Client: The target is a cupin from Actinomycetes, possibly a single domain of it: MFTYAFFVPAGVWDPPHHHCADVHLIVLSGELRLGIGEEFTPSAAETFPSGRFLHVPAGRAHFDGAEVDTVLIGTAVGPWSTEYVSSAWAEGG

The starting antibody Fv, numbered sequentially along each chain, is: VH: QVQLQQSGAELVKPGASVKISCKASGYTFPKDYMNWVKQRPGKGLEWIGQIRPYNGKTNYNGKFKGKATLTADKSSSTAYMQFSSLTSEDSAVYFCARRPAKSPNALDYWGQGTTLTVSS VL: DIQMTQTTSSLSASLGDRVSISCRASQDIGRFLNWYQQKPDGTVKLLIHYNGTLVSGVPSRFSGSGFGTDYSLTITNLEQEDIATYFCQQAYDLPWTFGAGTKLEIK

Structure prediction before any mutation:
Amino acid sequence: MFTYAFFVPAGVWDPPHHHCADVHLIVLSGELRLGIGEEFTPSAAETFPSGRFLHVPAGRAHFDGAEVDTVLIGTAVGPWSTEYVSSAWAEGG
Amino acid sequence: QVQLQQSGAELVKPGASVKISCKASGYTFPKDYMNWVKQRPGKGLEWIGQIRPYNGKTNYNGKFKGKATLTADKSSSTAYMQFSSLTSEDSAVYFCARRPAKSPNALDYWGQGTTLTVSS
Amino acid sequence: DIQMTQTTSSLSASLGDRVSISCRASQDIGRFLNWYQQKPDGTVKLLIHYNGTLVSGVPSRFSGSGFGTDYSLTITNLEQEDIATYFCQQAYDLPWTFGAGTKLEIK
Repeated sequence: MFTYAFFVPAGVWDPPHHHCADVHLIVLSGELRLGIGEEFTPSAAETFPSGRFLHVPAGRAHFDGAEVDTVLIGTAVGPWSTEYVSSAWAEGG
Repeated sequence: QVQLQQSGAELVKPGASVKISCKASGYTFPKDYMNWVKQRPGKGLEWIGQIRPYNGKTNYNGKFKGKATLTADKSSSTAYMQFSSLTSEDSAVYFCARRPAKSPNALDYWGQGTTLTVSS
Repeated sequence: DIQMTQTTSSLSASLGDRVSISCRASQDIGRFLNWYQQKPDGTVKLLIHYNGTLVSGVPSRFSGSGFGTDYSLTITNLEQEDIATYFCQQAYDLPWTFGAGTKLEIK
């Protein structure tokens, strides 16, 4: 298990993706936007202000970003991976 | 190289139906969205809807729901848009355009357009 | 639905000029704003996505700027091939919507 800090610059977004491990985060500063699903519709993203905790289960497709500089603190177990939904479409959906 | 080749111009009577095709090449057709856009002279561009060919999932602009039907044939890499109950308001140029699934919702490649004329 | 407004319907300029085309959203759309060029023959291509990212092959004299509700497309060193109609499009919420377009002419 390891702890990490993650900086999301204002205006940076990741399209729909998932991770092989559970993601546990707290928003240290700024405001994280995160939506669940395989469709990249920014208006559907939930807003997580500073102090909010969130958990994204392993395998759960999501898209996330920020419109203000945002710092996250998180924990993870084992190897980290990011699999984009667009690269997995040949496998079904 | 990505190409979208649309079917030719259509001249139809009011009340008829028409089906416009868009054949894609140069990319993995089922993975990305195919979008349709209407352009009337002096009216700008109107988004009609999109389809993801891999699973047939659609989103429609409410203005065109019940008017347009989007389908796709993965085996021929061809998307279709069918209109029913045509009126003169449907006379326009219609474009197909690709939206990559992982992009910021941009229409990165456009077909040449198909002119539809509904004459009374 | 998010309304996109391009208040200038046509614009005349000389070769070598710098021009800016304005676009306003009816609500905050962040950086989810795209620009398209439609040539006189009707062909359409994407110029800029995500507010300021130039599409590969688009000349660097094109740039996009803005944030929130107010955006502009800037063309420097205007060339004959830049005669076209320019549309903005919001990519924030369905349905995707476009501005009415700004027609650029070279005098």

Consultant: Every structure and change in binding here is computed rather than measured.

Client: Does F to M at position L:32, in the light chain, strengthen the binder's hold on the target?

Consultant: No, predicted binding gets weaker, so the starting design remains our reference. L:F32, in CDR-L1, packs against the target's W13, F40 and P42, and the variant has no reliable pose. Flexible methionine probably fits those rings less well than a flat aromatic side chain.

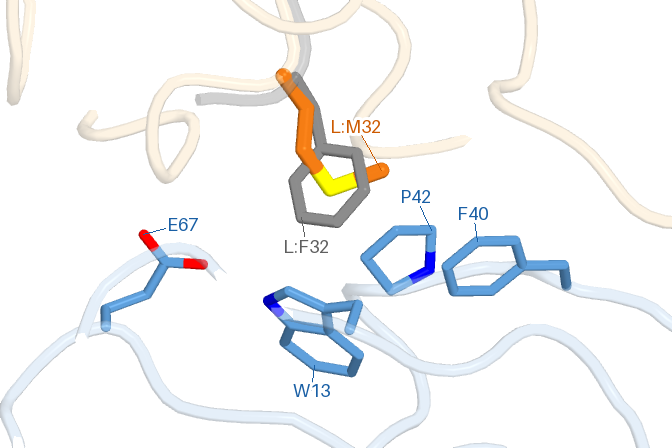
F to M at L:32, overlaid on the reference pose near W13, F40 and P42, with the old side chain gray, the new orange and target residues blue. The close-ups each come from a single predicted structure, whose polar contacts are dashed; a bond that most other predictions lack is treated as absent in the text.

Client: Now a claim that includes the heavy chain: K to R at position H:31, Y to L at H:54, S to G at H:103 and G to I at L:30 make a better binder. Agree?

Consultant: Disagree; it is predicted to bind worse. H:K31 and H:Y54 rest on the target's W89, while H:S103 grazes F40 and L:G30 grazes E67. Losing a ring beside W89 may hurt, but the variant cannot be placed with confidence, and no mutation can be singled out.

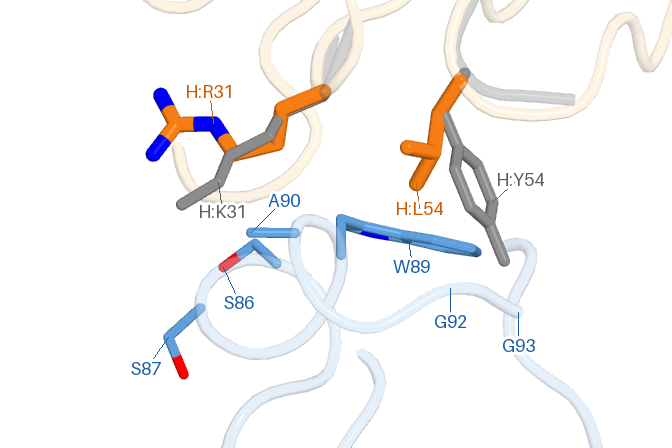
Y to L at H:54 and K to R at H:31, overlaid on the reference pose near W89 and A90.

Client: Can I order N to R at position H:105, R to W at L:31, F to R at L:32 and Y to W at L:92 without losing binding?

Consultant: No, binding is expected to drop. In the reference, H:N105 hydrogen-bonds to the target's F40 backbone, L:R31 brushes G11 and E67, and L:Y92 lies against P42 and S43. The variant's pose is uncertain, though a charge at L:32 plausibly suits its hydrophobic surroundings poorly.

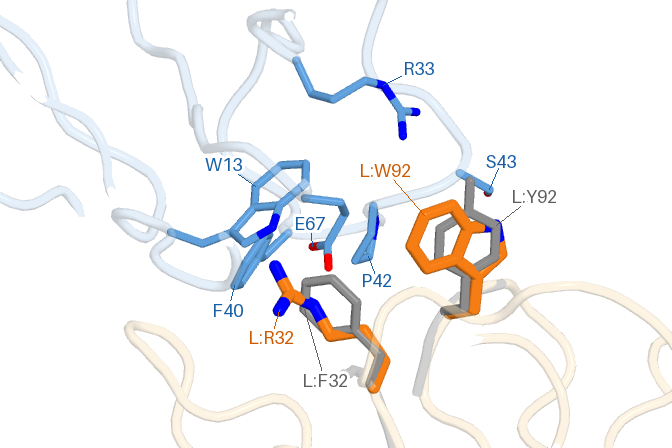
Y to W at L:92 and F to R at L:32, overlaid on the reference pose near W13, F40, P42 and S43.

Client: Is the variant with Y to H at position H:54, A to I at H:101, Y to E at L:50 and Y to T at L:92 a poorer binder?

Consultant: Yes, poorer by prediction. It replaces tyrosines touching the target's W89, G11 and P42, and enlarges the alanine against S86. Lost aromatic packing could be responsible, but no dependable pose emerges to show it.

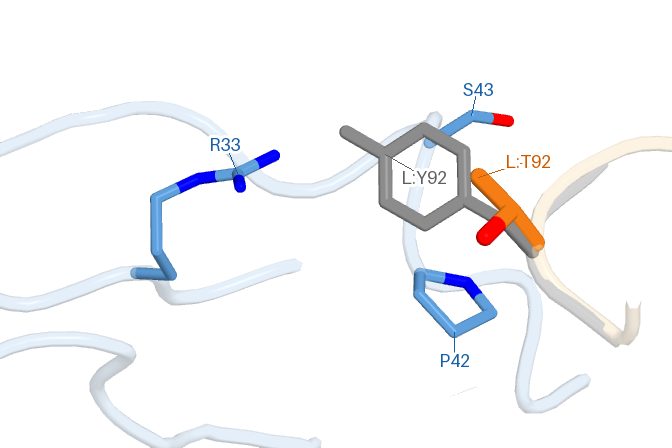
Y to T at L:92, overlaid on the reference pose near R33, P42 and S43.

Client: Is the effect of L to W at position L:94 on affinity positive, negative or null?

Consultant: Strongly positive in the prediction, and this becomes the reference. The leucine, in CDR-L3, hardly reaches the target's T41. Tryptophan, with its broad ring and hydrogen-bond donor, packs against E39 and T41 and bonds to T41.

Elsewhere, H:R52 gains a salt bridge to E39, H:Y33 meets W89 and H:K31 meets A90, although H:N105 loses its bond to F40. The larger ring seems to help seat both chains.

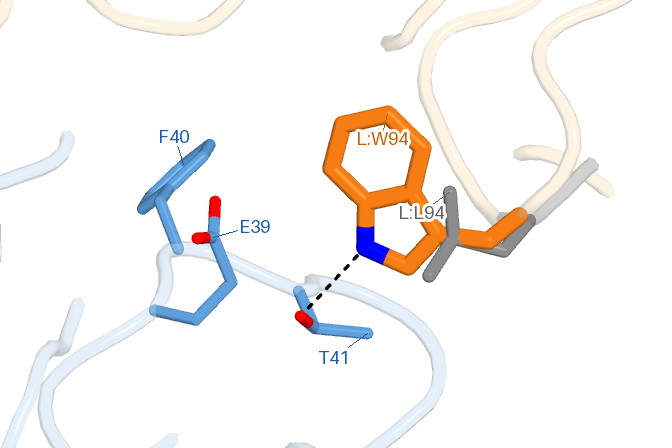
L to W at L:94, beside the target's E39, F40 and T41.

Client: Do P to Q at position H:30 and Y to R at L:50 tighten the hold?

Consultant: Yes, modelled binding strengthens, and both carry forward. L:Y50, by now resting on the target's W13, gives way to an arginine that hydrogen-bonds to the G11 backbone and forms a salt bridge with E67. H:Q30 only skims W89, A90 and G93, where proline skimmed W89. The arginine looks the likelier contributor, but neither is tested alone.

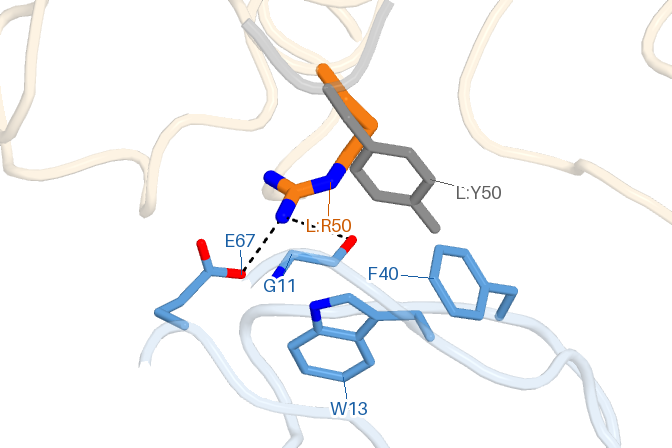
Y to R at L:50, beside the target's G11, W13 and E67.

Client: Suppose I claim that Y to F at position H:54 with R to H at H:99 beats the reference.

Consultant: I disagree; predicted binding is far worse. H:F54 keeps the tyrosine's packing on the target's A88 and W89. Histidine, shorter and mostly neutral, loses H:R99's salt bridge to E39 and its bond to the F40 backbone. H:P104 also leaves P15 and F40, though H:N105 gains contact with F40. I suspect the missing arginine most.

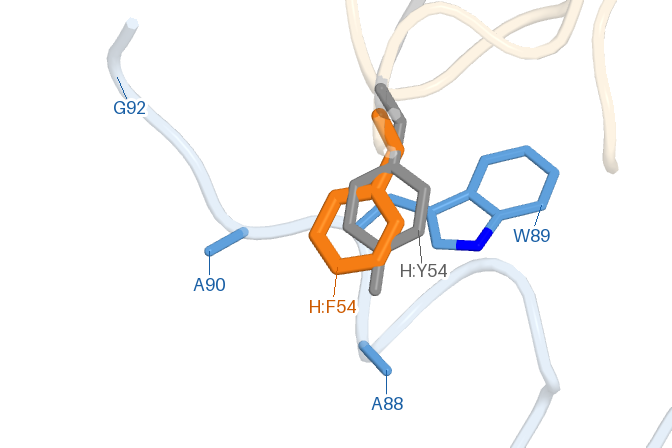
Y to F at H:54, beside the target's A88 and W89.

Client: Can I safely order Y to R at position H:54, P to L at H:104, R to N at L:31 and R to K at L:50?

Consultant: No, expect a steep drop in binding. H:R54 gives up the packing on the target's A88 and W89, and H:L104 trades P15 for W13. L:N31 loses arginine's salt bridge to E67, while L:K50 keeps its own but loses the G11 bond. The whole pose shifts, so the cost cannot be apportioned.

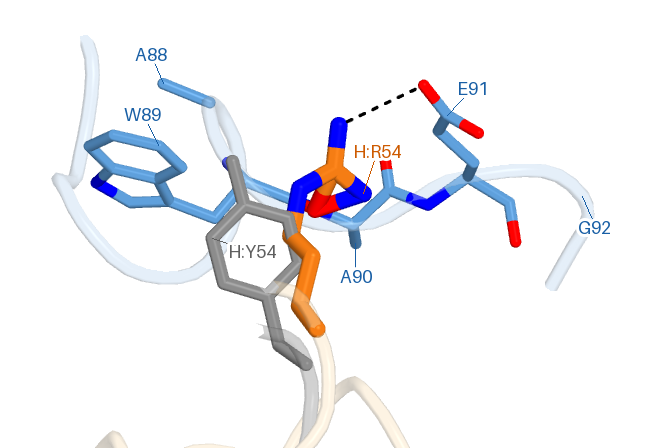
Y to R at H:54, beside the target's A88, W89 and A90.

Client: Does F to W at position L:32 give a poorer binder?

Consultant: No, an equivalent one in the prediction, and the reference stays. Tryptophan covers the same target residues, W13, F40 and P42. This patch appears to accept either ring without rewarding extra size.

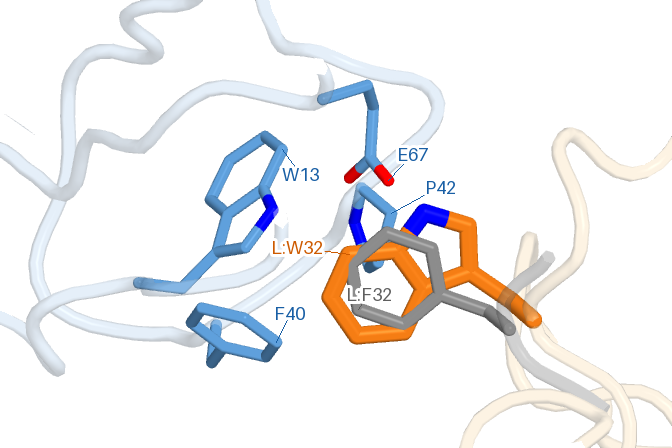
F to W at L:32, beside the target's W13, F40 and P42.

Client: What is the effect on affinity of R to K at position H:52 with P to L at H:104?

Consultant: Negative, as computed. H:K52 still touches the target's W89 but loses the E39 salt bridge, so charge alone may not replace arginine's reach and forked tip. H:L104 again swaps P15 for W13, and H:R99 loses its F40 backbone bond. Either mutation could be responsible.

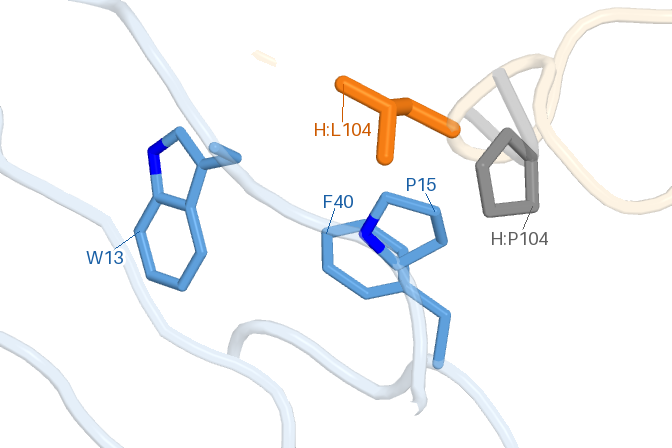
P to L at H:104, beside the target's W13, P15 and F40.

Client: Does D to L at position H:32 strengthen binding?

Consultant: No, predicted binding is much weaker. The aspartate, in CDR-H1, only brushes the target's W89, and leucine only brushes A88. Yet the pose moves, H:R52 loses both E39 and W89, and H:Y33 leaves E39. The aspartate may help shape the loop that positions these contacts.

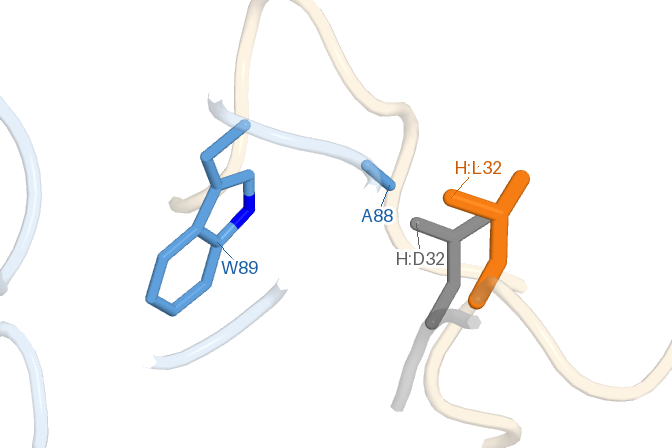
D to L at H:32, beside the target's A88 and W89.

Client: My next claim is that D to N at position L:93 makes a better binder. Agree?

Consultant: Disagree; it is modelled to bind worse. Both side chains pack against the target's S43 and hydrogen-bond to it, so the contacts do not explain the loss. A charged acceptor may simply make the better bond.

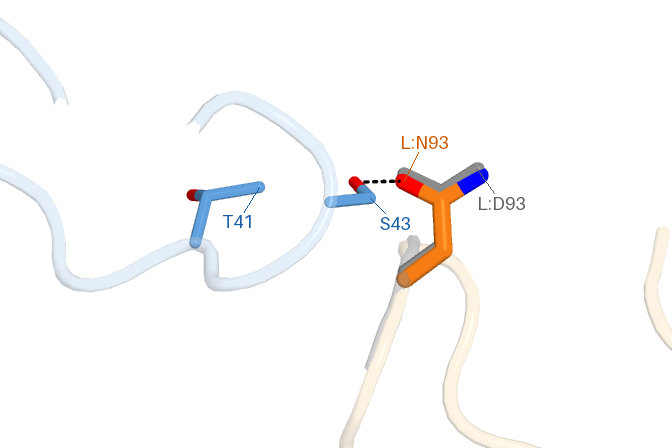
D to N at L:93, beside the target's T41 and S43.

Client: Can I order R to K at position L:31 without worrying?

Consultant: Yes, binding is predicted to hold steady, though the reference keeps arginine. Lysine loses the salt bridge and just grazes the target's E67. That bridge seems dispensable, perhaps because L:R50 also pairs with E67.

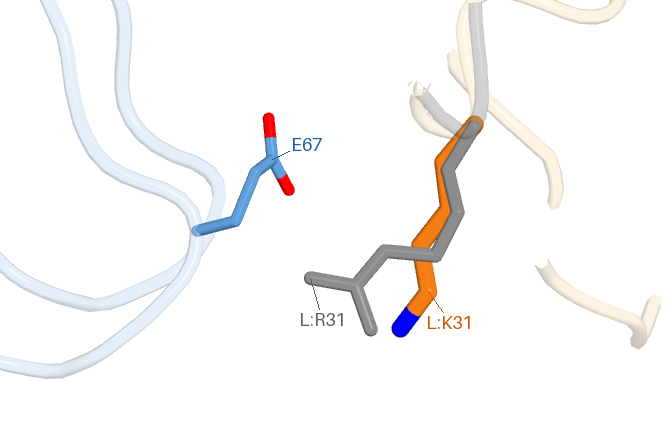
R to K at L:31, beside the target's E67.

Client: Is the variant with A to I at position H:106, G to R at L:30, F to W at L:32 and N to S at L:51 a poorer binder?

Consultant: No, it is predicted to be better, and all four enter the reference. Where glycine hardly touched the target, L:R30 forms a salt bridge with E67 and packs against R33, despite their like charges. L:W32 keeps the same partners, while H:106 and L:51 make no lasting contact before or after. The F40 backbone gains a bond from L:W94 and loses one from H:R99.

Since L:W32 alone changes little, L:R30 is a plausible source of the gain, but it is not isolated.

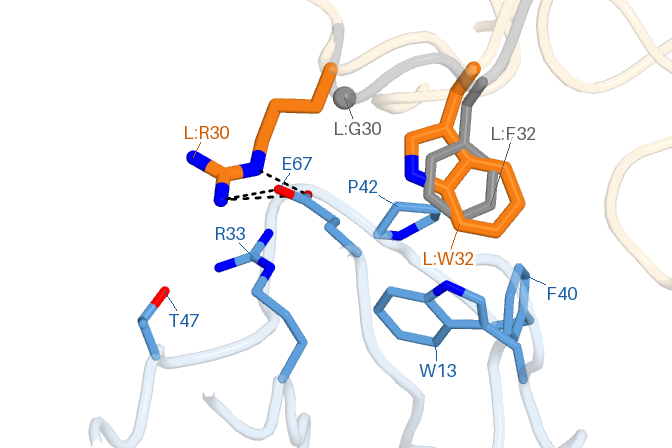
F to W at L:32 and G to R at L:30, beside the target's W13, R33, F40, P42 and E67.

Client: How is affinity affected by R to N at position H:99, S to T at H:103, P to L at H:104 and W to Y at L:94?

Consultant: Negatively, in the prediction. H:N99 loses the salt bridge to the target's E39, and H:Q50 loses its hydrogen bond there too. L:Y94 still packs on T41 but gives up E39 and tryptophan's bonds to F40 and T41. H:L104 adds W13 to proline's P15 and F40, and H:103 stays out of steady contact. The added packing probably cannot offset the losses around E39.

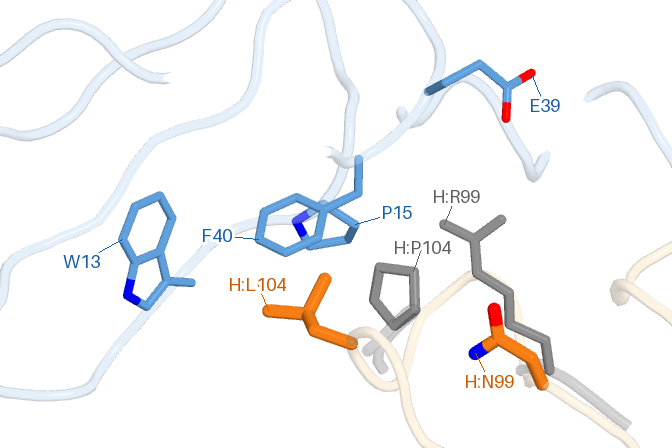
P to L at H:104 and R to N at H:99, beside the target's W13, P15, E39 and F40.

Client: Does R to Y at position H:52 improve the grip?

Consultant: No, computed binding falls sharply. Arginine, in CDR-H2, both pairs with the target's E39 and packs on W89; tyrosine does neither and settles against S86. H:Y33 also leaves W89, H:K31 leaves A90, and L:R50 loses G11. This single mutation suggests that H:R52 anchors contacts well beyond its own.

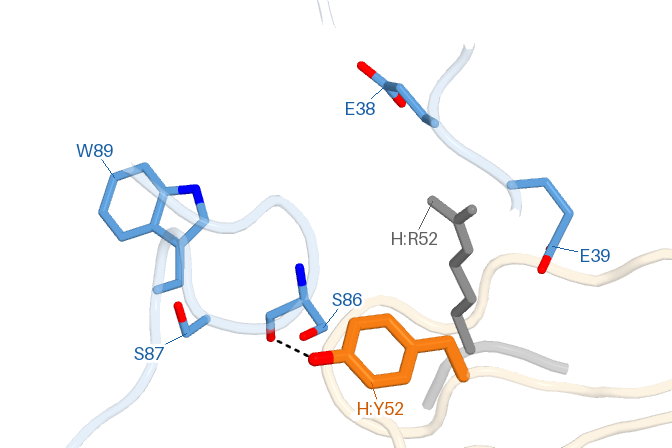
R to Y at H:52, beside the target's E39, S86 and W89.

Client: I claim that R to N at position H:99 with R to G at L:30 binds better. Agree?

Consultant: Disagree; the prediction is far worse. The target's E39 loses H:R99, H:R52 and H:Q50, and glycine gives up L:R30's contact with R33 and bridge to E67. L:R50 picks up E67 but releases G11. Weakening both acidic sites probably explains the drop, though their shares are unknown.

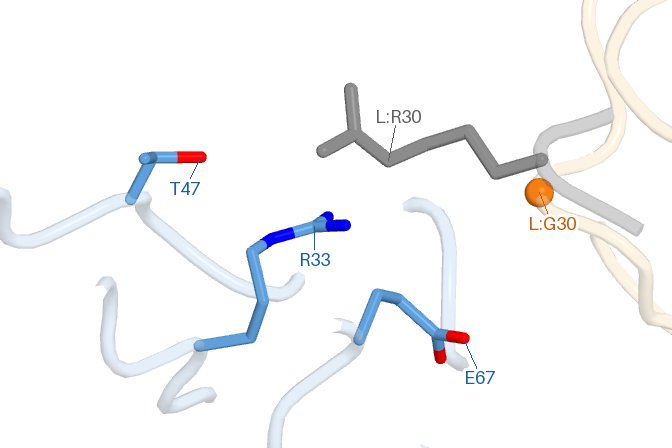
R to G at L:30, beside the target's R33, T47 and E67.

Client: Which design comes out best overall?

Consultant: The current reference, which has a confidently modelled interface and is predicted to bind far better than the start. It carries H:Q30, H:I106, L:R30, L:W32, L:R50, L:S51 and L:W94.

Its sequence is: VH: QVQLQQSGAELVKPGASVKISCKASGYTFQKDYMNWVKQRPGKGLEWIGQIRPYNGKTNYNGKFKGKATLTADKSSSTAYMQFSSLTSEDSAVYFCARRPAKSPNILDYWGQGTTLTVSS VL: DIQMTQTTSSLSASLGDRVSISCRASQDIRRWLNWYQQKPDGTVKLLIHRSGTLVSGVPSRFSGSGFGTDYSLTITNLEQEDIATYFCQQAYDWPWTFGAGTKLEIK

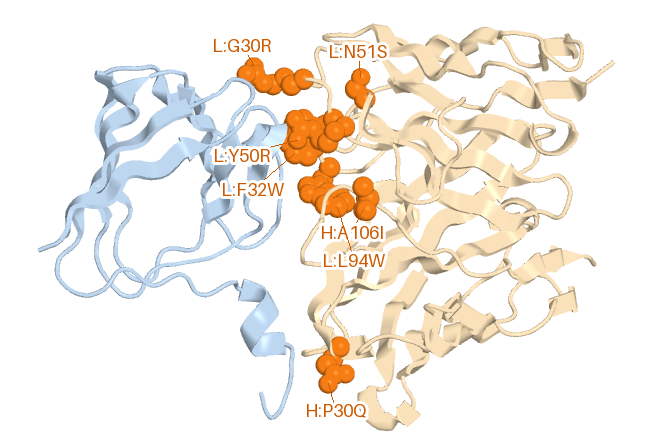
The whole final complex, with the target pale blue, the binder pale orange and side chains that differ from the start as orange spheres.

Client: So what does this target want from a binder?

Consultant: The predictions favor surrounding its E39 loop with arginines at H:52 and H:99, glutamine at H:50 and tryptophan at L:94, which also bonds to F40 and T41. They favor phenylalanine or tryptophan at L:32 against W13, F40 and P42, and aspartate at L:93 against S43. With less direct evidence, they favor arginines at L:30 and L:50 for E67 and G11, tyrosines at H:54 and L:92 for W89 and P42, and proline at H:104 for P15 and F40.

They argue against replacing the arginines at E39, putting methionine at L:32 or neutralizing L:D93. They also warn against leucine at H:32, where a residue that hardly touches the target still appears to support the pose.